# Side-chain replacements in a minibinder against a Devosia acetyltransferase

A tryptophan was the most conspicuous residue of the site, set in a helical stretch among a phenylalanine, a leucine and several small or polar side chains, with an acidic loop just beyond. The target was a GNAT family acetyltransferase from Devosia, and its partner was an 89-residue minibinder. Nothing here was measured; every structure and every effect on binding was predicted.

Target sequence: MGGVLRLRKHLSGPLLAPAWPAGVRLLPVSTVAPEALHAILETAYANGFGSVPAFADWWLSITSDEEYDPALVFIAADETDQPIGLALCWTGGFIKDIAVSQPWRGKGIGESLLHAVFAAFKHRGLEHVDLKVMAANAPAICLYHRVGMVEVAL

Starting binder: NRKERRIEEIIEKFKELRRRLRRLFREEGENVRPEYFRGENGEIQVVFIKTDDYSDHPVDVPLSPEEREIVEEMKRLYREFVALMKEEE

Folding the sequences together gives this model.
Amino acid sequence: MGGVLRLRKHLSGPLLAPAWPAGVRLLPVSTVAPEALHAILETAYANGFGSVPAFADWWLSITSDEEYDPALVFIAADETDQPIGLALCWTGGFIKDIAVSQPWRGKGIGESLLHAVFAAFKHRGLEHVDLKVMAANAPAICLYHRVGMVEVAL
Amino acid sequence: NRKERRIEEIIEKFKELRRRLRRLFREEGENVRPEYFRGENGEIQVVFIKTDDYSDHPVDVPLSPEEREIVEEMKRLYREFVALMKEEE
């Protein structure tokens, strides 16, 4: 089961607003230690559905990408401003990474991050947003289908 | 502060070199993207990735003298970046 799927959200119709659990809010990337974001991804990929480079390599790679935009880094945080979820996106309409820390899973945060991403790209005038996911990652695929993403060609 | 400004400058220079390298490949008709990994020796390695319908895979791409110079400058910037990140804690 080694395949990768490309999934697409069409932005032409009405979009659902994010629904955050009590006390959860978005923070700007400028207010967050990037090590905390890396830790969310490192933990999320420990079960084998991807990999994350060491922090310095990762941070240089993402911030030096021509499609990097700090406004397209979506950080969910708890009441104490601790990051608990992340969606990292490229300006061309691509979700590079999305993850929720394990204690916070099952509360709709991943879905809410996706809705925030879709709204941001629609506001920028894009027609769709894509991501790639390992075909074996059934829980992620289920989430993506639930928010209205469909499979397209790679 | 001064250290943070140097880190931001390195990031911007690295970004510009990535753009130049990608532009040169497009001008040569190559549909590949450079990827940057830390090799086993602790140095950045640059590999070139081609995407087909099934997967991303590395390819050998001969480099022009200009492209080689860009890769070497990226390696110099990477070394400085790593050193700065270690200094801070």
């Amino acid at each position: 089961m080694g395949g990768v799927l490309r999934l697409r959200k069409h932005l032409s119709g009405p979009l659902l607003a994010p629904a955050w659990p009590a006390g959860v809010r978005l923070l700007p990337v400028s207010t967050v230690a990037p090590e905390a974001l890396h830790a969310i991804l490192e933990t999320a990929y420990a079960n084998g559905f991807g990999s994350v480079p060491a922090f310095a390599d990762w941070w240089l790679s993402i911030t030096s990408d021509e499609e990097y935009d700090p406004a397209l880094v979506f950080i969910a945080a708890d009441e104490t401003d601790q990051p608990i979820g992340l969606a990292l996106c490229w300006t061309g309409g691509f979700i590079k990474d999305i993850a929720v820390s394990q204690p916070w899973r099952g509360k709709g945060i991943g879905e809410s991050l996706l809705h925030a991403v879709f709204a941001a790209f629609k506001h920028r005038g894009l027609e769709h947003v894509d991501l790639k996911v390992m075909a074996a990652n059934a829980p992620a695929i289920c989430l993506y289908h639930r928010v209205g993403m469909v499979e397209v060609a790679l | 502060n001064r250290k943070e400004r140097r880190i931001e400058e390195i990031i911007e220079k690295f970004k510009e070199l990535r753009r130049r390298l990608r532009r040169l490949f497009r001008e040569e008709g190559e549909n590949v993207r450079p990827e940057y990994f830390r090799g086993e020796n602790g140095e950045i390695q640059v590999v070139f990735i081609k995407t087909d319908d099934y997967s991303d895979h590395p390819v050998d791409v001969p480099l022009s003298p200009e492209e080689r110079e860009i890769v070497e400058e990226m390696k110099r910037l990477y070394r400085e970046f790593v050193a700065l990140m270690k200094e801070e804690e």

Each design was made from the best design so far and compared with it, and all replacements were in the binder.

## I11S

I11, in the binder's first helix, rested against target T63 and S64 and was replaced by serine. The I11S variant was predicted to bind the target far less strongly than the starting design. It could not be placed reliably, so there were no new contacts to inspect. Serine is much smaller and more polar than isoleucine, and probably left that part of the target helix uncovered. I11 was retained.

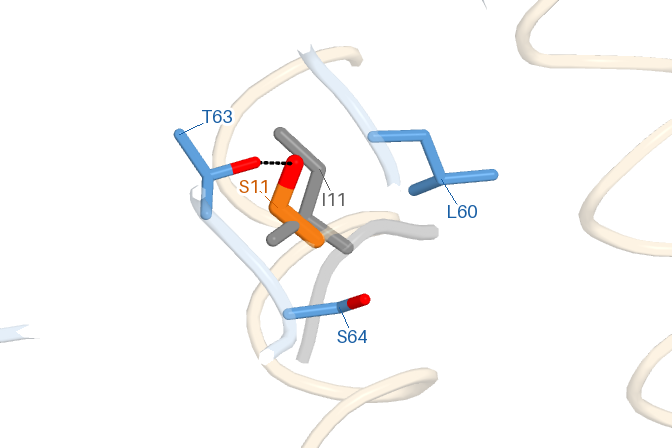
I11S beside target L60, T63 and S64, with the old side chain in gray, the new one in orange and target residues in blue. In every panel, a dashed line is a polar contact in that particular model; the description keeps to bonds found in a majority of the models.

## R18E + D56E

R18, in the first helix, hydrogen-bonded to target S64 and the backbone of S61, lay against S64 and D65, and formed a salt bridge with D65. D56, in the binder's third strand, only grazed target K132. Swapping glutamate into both positions greatly impaired predicted binding. No dependable model of the complex emerged, and the pair was dropped. A carboxylate facing target D65 was the likelier culprit, although the two replacements were not separated.

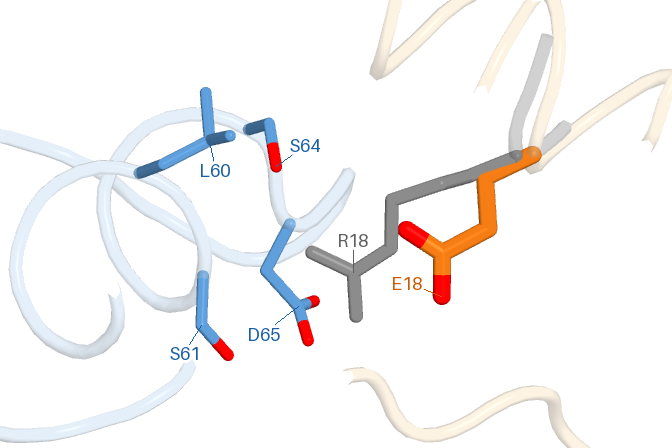
R18E, laid onto the earlier design's pose, with target L60, S61, S64 and D65.

## E28S

E28 sat in a binder loop, with no persistent contact with the target, and became serine. As a variant of the starting design, E28S was predicted to be about as effective a binder. The serine made no lasting contact either, so the position presumably lay too far from the interface for its charge to matter. The replacement was not carried forward.

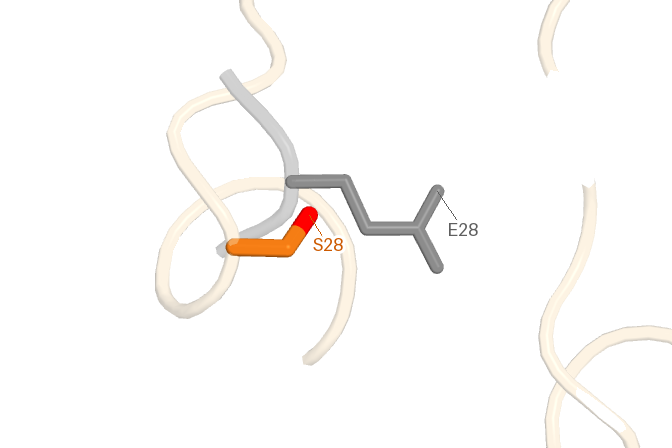
E28S, with no target residue near enough to be drawn.

## R18Y

Here R18 alone was replaced, putting tyrosine where arginine had engaged target S61, S64 and D65. With R18Y made, the binder was expected to bind the target much worse, and its position on the target became uncertain. Tyrosine can donate a hydrogen bond, but its rigid, neutral ring probably could not stand in for a flexible cation that reached several acceptors at once. The arginine stayed.

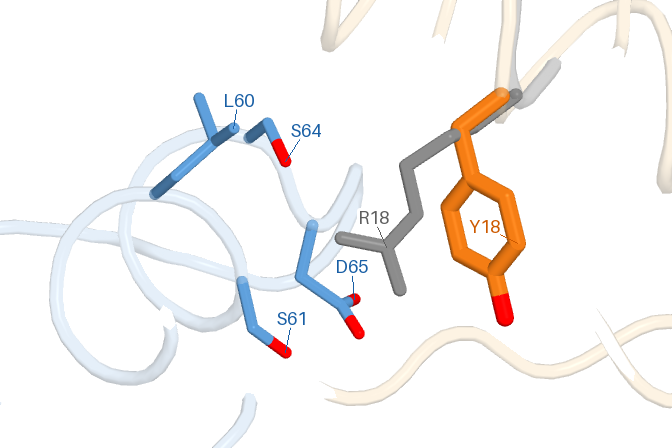
R18Y, superimposed on the earlier design's pose, with target L60, S61, S64 and D65.

## Y54W + Y78D

Two binder tyrosines changed together. Y54, in a loop, brushed target L154, while Y78, in the second helix, lay against target D57 and hydrogen-bonded to it. The variant seemed, by prediction, to bind far less strongly than the starting design. It had no trustworthy placement and was discarded. Aspartate at position 78 would have removed a broad packing surface and brought a negative charge toward target D57, though the bulkier tryptophan may also have contributed.

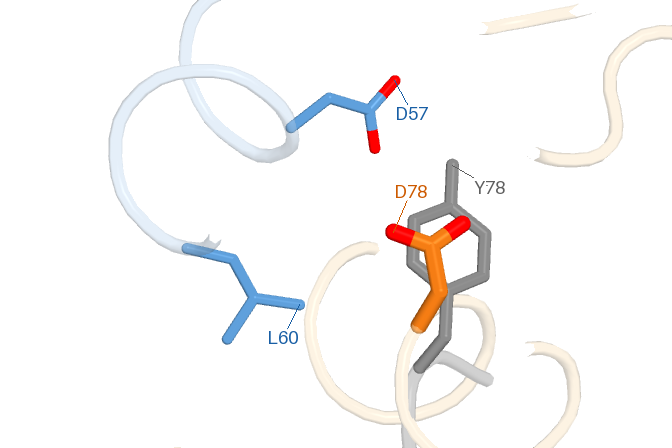
Y78D with target D57 and L60.

## R19N + R22D

Both arginines faced target E66 from the first helix, R19 making slight contact and R22 a salt bridge. Introduced into the starting design, R19N + R22D impaired computed binding, and the arrangement of the complex was left in doubt. Removing two positive charges and adding a negative one plausibly made the helix a poorer match for the acidic loop. Neither replacement was kept.

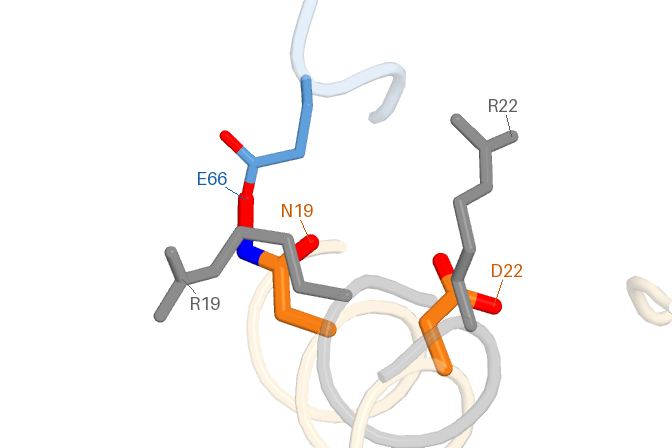
R19N and R22D with target E66.

## I11L + D53E

I11, against target T63 and S64, became leucine, and binder loop residue D53, which skimmed target L154, became glutamate. This variant was a weaker predicted binder than the starting design, gave no reliable view of its contacts, and was set aside. Together with I11S, it suggested that position 11 depended on the β-branched shape of isoleucine as well as its hydrophobicity, but an effect of D53E could not be excluded.

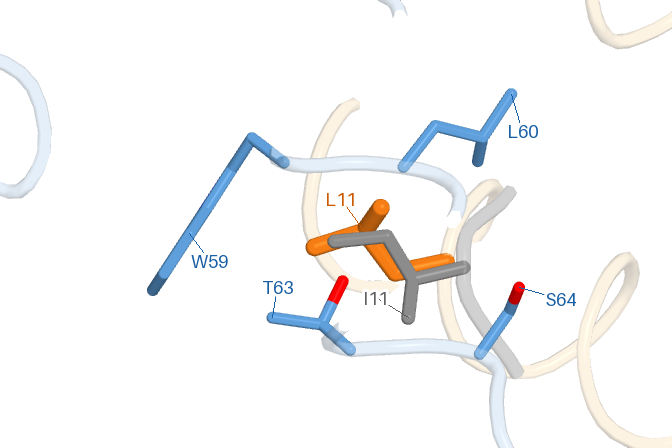
I11L with target W59, L60, T63 and S64.

## K15R

K15, one helical turn from I11, leaned on target S64 and was replaced by arginine. Once K15R was made, the binder was predicted to bind the target better. R15 kept the contact with S64 and added hydrogen bonds to the backbone of target T63, D65 and Y68. Since the charge was unchanged, the gain probably came from the guanidinium group, whose spread of donors suits the carbonyls exposed where a helix gives way to a loop. This became the best design so far.

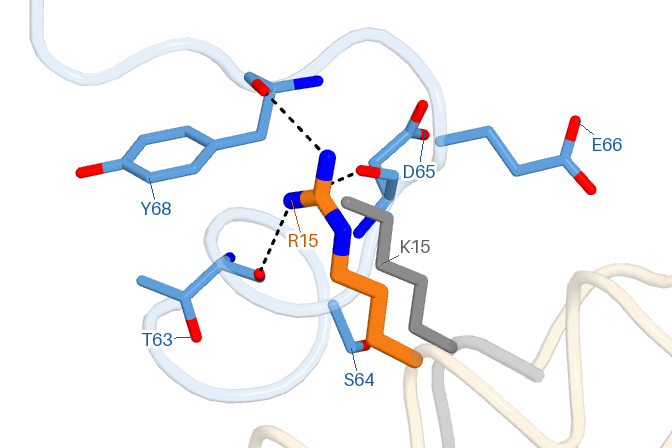
K15R with target T63, S64, D65, E66 and Y68.

## R18D + R22S

With R15 in place, R18 still engaged target S61, S64 and D65, and R22 still paired with target E66. The variant carrying aspartate and serine at these positions appeared in the calculations to bind far less strongly than the best design so far. No convincing pose was found, and it went no further. Neither new side chain could have maintained a salt bridge to the acidic loop, and the aspartate may have been actively repelled.

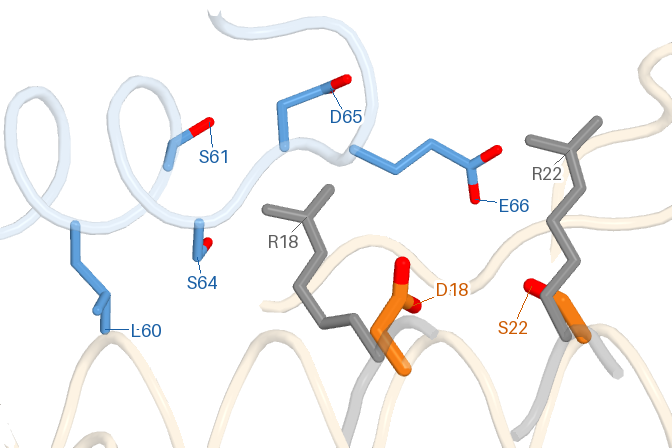
R18D and R22S with target L60, S61, S64, D65 and E66.

## F37L + G39I

F37 and G39 lay in the binder's first strand, and neither touched the target consistently. Swapped into the best design so far, F37L + G39I boosted predicted binding, and both were carried forward.

The binder shifted on the target. L37 made glancing contact with target D57, while I39 had no regular partner. Binder R38 lost its salt bridge to target D57, and binder E35 came close to the like charge of target D65. These contacts did not explain the gain. Isoleucine favors a strand conformation much more than glycine does and may have steadied the sheet, but neither replacement was tested alone.

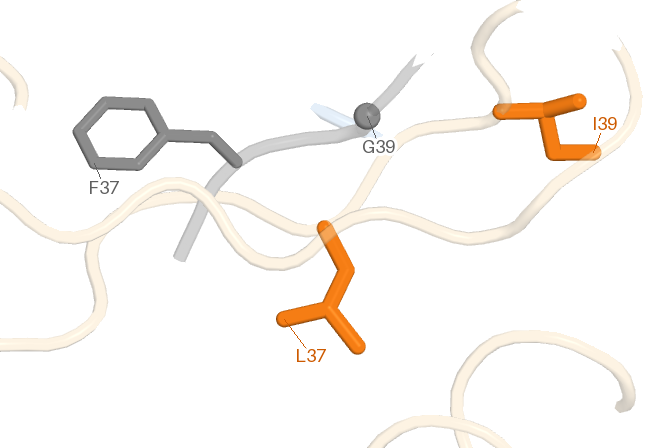
F37L and G39I, with no target residue close enough to show.

## K13E + Y78L

K13, in the first helix, had no stable contact with the target, whereas Y78 still lay against target D57 and hydrogen-bonded to it. As a variant of the best design so far, K13E + Y78L was a stronger predicted binder, and it took over that role.

E13 stayed out of the interface, while L78 settled against target L60 and the pose shifted again. Binder I39 now met target D57 and S61, the backbone of binder N41 hydrogen-bonded to D57, and binder E35 was no longer near target D65. Set beside the earlier design containing Y78D, this suggested that nonpolar packing mattered more at position 78 than the tyrosine's hydrogen bond. The share due to K13E remained unknown.

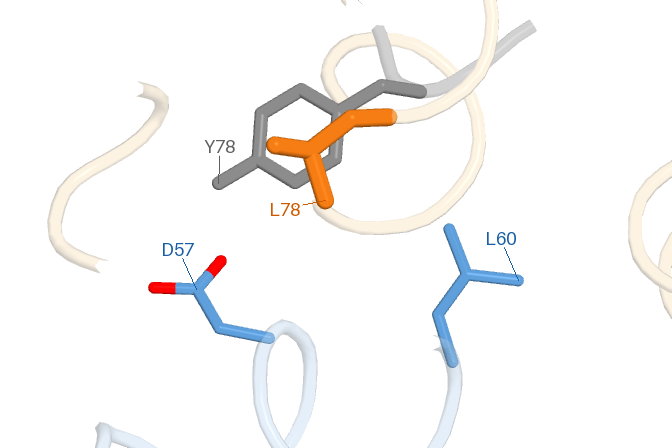
Y78L with target D57 and L60.

## R18Y + E40S

In the shifted pose, R18 retained its contacts with target S61, S64 and D65, and E40, in the first strand, rested on target P53. With tyrosine and serine in their places, the binder was expected to bind much worse. The complex could not be modelled with confidence, and the pair was rejected. R18Y had been very costly alone and could have accounted for this result, so little was learned about E40S.

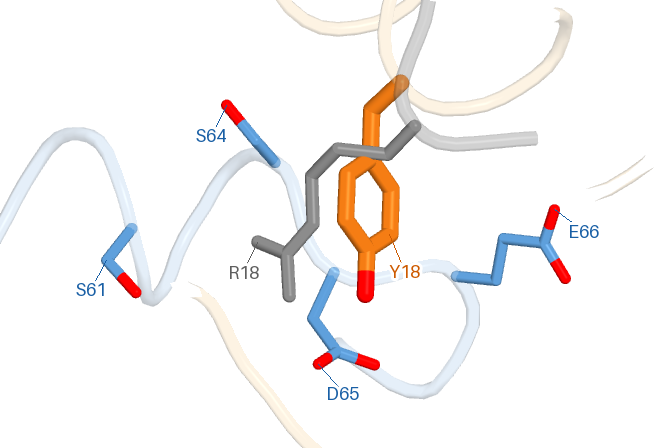
R18Y with target S61, S64, D65 and E66.

## F14V + S55R

F14, in the first helix, covered target L60 and S64, and S55, in the third strand, lightly touched target L154. In the modelling, F14V + S55R seemed to bind far less strongly than the best design so far, and it was not kept.

V14 still reached L60 and S64, while R55 found no steady partner. The pose moved, bringing binder R15 against target E66 but separating binder I39 from target S61. The hydrogen bond from binder N41 to target D57 disappeared, as did a salt bridge from binder D56 to target K132. The bulk of the phenyl ring may have set how the whole binder sat, although arginine near target K132 could also have disturbed it.

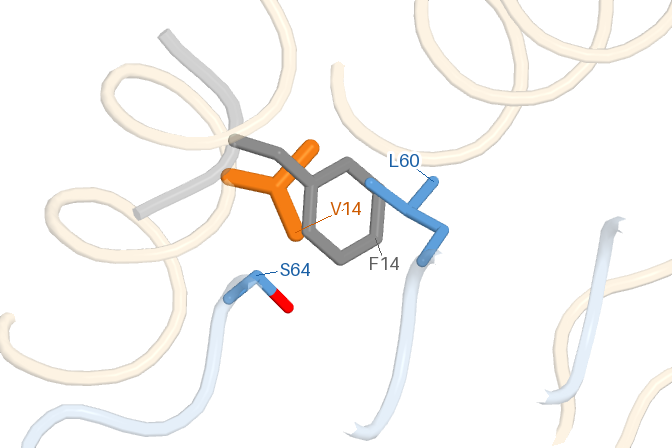
F14V with target L60 and S64.

## E12A + Y54I

E12, in the first helix, made no sustained target contact, and loop residue Y54 just reached target V4 and L154. Placed in the best design so far, E12A + Y54I weakened computed binding and was dropped. Neither new residue engaged the target. Binder R15 lost its hydrogen bond to the backbone of target T63, and binder R18 lost its packing against target D65. The cost may therefore have been indirect, and could not be assigned to either replacement.

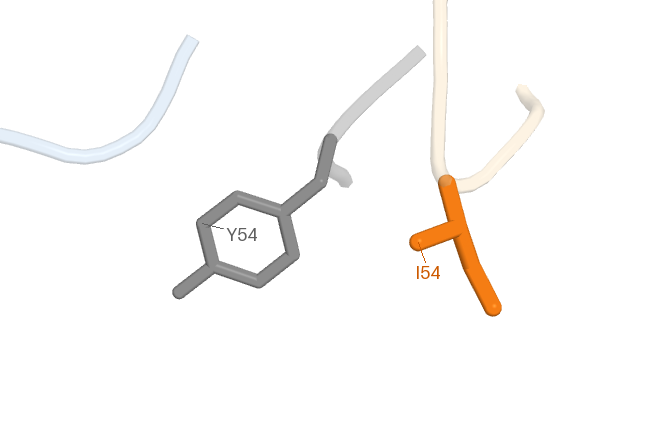
Y54I, with the old binder laid onto the new pose and no target residue near enough to be drawn.

## N41D + F81K

N41, in a binder loop, hydrogen-bonded through its backbone to target D57, and F81, in the second helix, sat on target A56 and L60. The N41D + F81K variant was a much weaker predicted binder than the best design so far. It had no well-defined pose and was abandoned. Lysine would have put a charge on a nonpolar patch, and aspartate an acid beside target D57, so either could have been responsible.

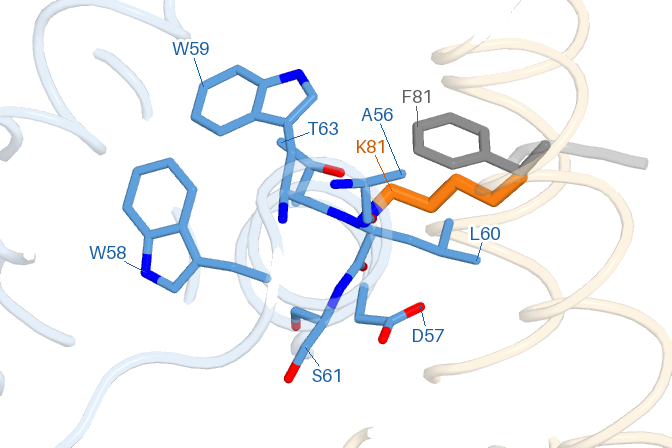
F81K, laid onto the earlier design's pose, with target A56, D57, W58, W59, L60, S61 and T63.

## R18K + Y36M

R18, still engaging target S61, S64 and D65, became lysine, and Y36, a first-strand residue without regular target contact, became methionine. With both made, the binder was predicted to bind far worse, and neither was adopted.

K18 preserved the hydrogen bonds to target S64 and the S61 backbone, but lost the packing and the D65 salt bridge. M36 grazed target S61 and binder Y54 settled onto target L154, while binder I39 and N41 lost their respective contacts with target S61 and D57. Positive charge alone was apparently insufficient at position 18, with the caveat that Y36M changed too.

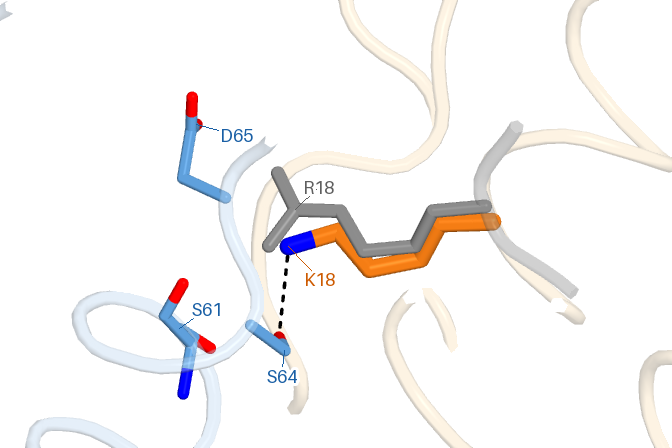
R18K with target S61, S64 and D65.

## The final design: K13E + K15R + F37L + G39I + Y78L

The best design overall carried these five replacements. It was predicted to bind far better than the starting design, and its interface was modelled with confidence.

Final binder: NRKERRIEEIIEEFRELRRRLRRLFREEGENVRPEYLRIENGEIQVVFIKTDDYSDHPVDVPLSPEEREIVEEMKRLLREFVALMKEEE

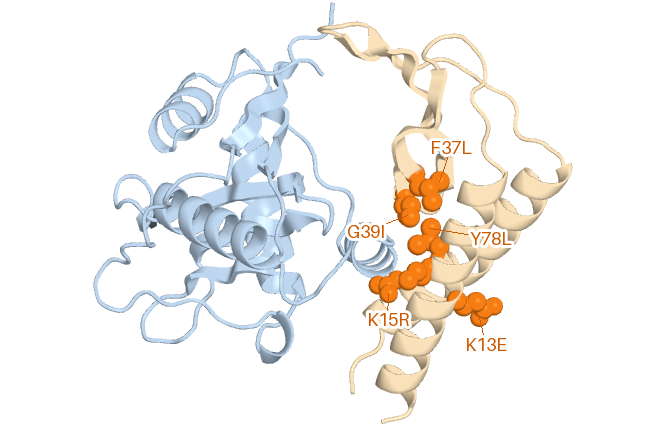
The final complex, with the target in pale blue, the binder in pale orange and the side chains that differ from the start as orange spheres.

## What the target wanted from a binder

The predictions favored arginines where the target helix ran into its acidic loop. Binder R18 tied together target S61, S64 and D65, and every design that replaced it fared far worse. Arginine outperformed lysine at binder position 15, where it reached the backbone of target T63. Target E66 also drew an arginine, R22 at the start and R19 in the final complex.

Along the target helix, they favored substantial nonpolar side chains: binder I11 on T63, F14 on L60 and S64, L78 on L60, and F81 on A56 and L60. Binder V82 and M85 extended this surface over target A56 and F55 but were never varied. Alongside it, binder I39, E40 and N41 met target S61, D57 and P53, and binder E35 and D56 paired with target K132.

The predictions argued against anything tried in place of arginine at binder position 18, and against a small polar residue at position 11. Less directly, because the replacements came in pairs, they discouraged acids facing target D57, D65 or E66, a smaller side chain at binder position 14, and a charge at binder position 81.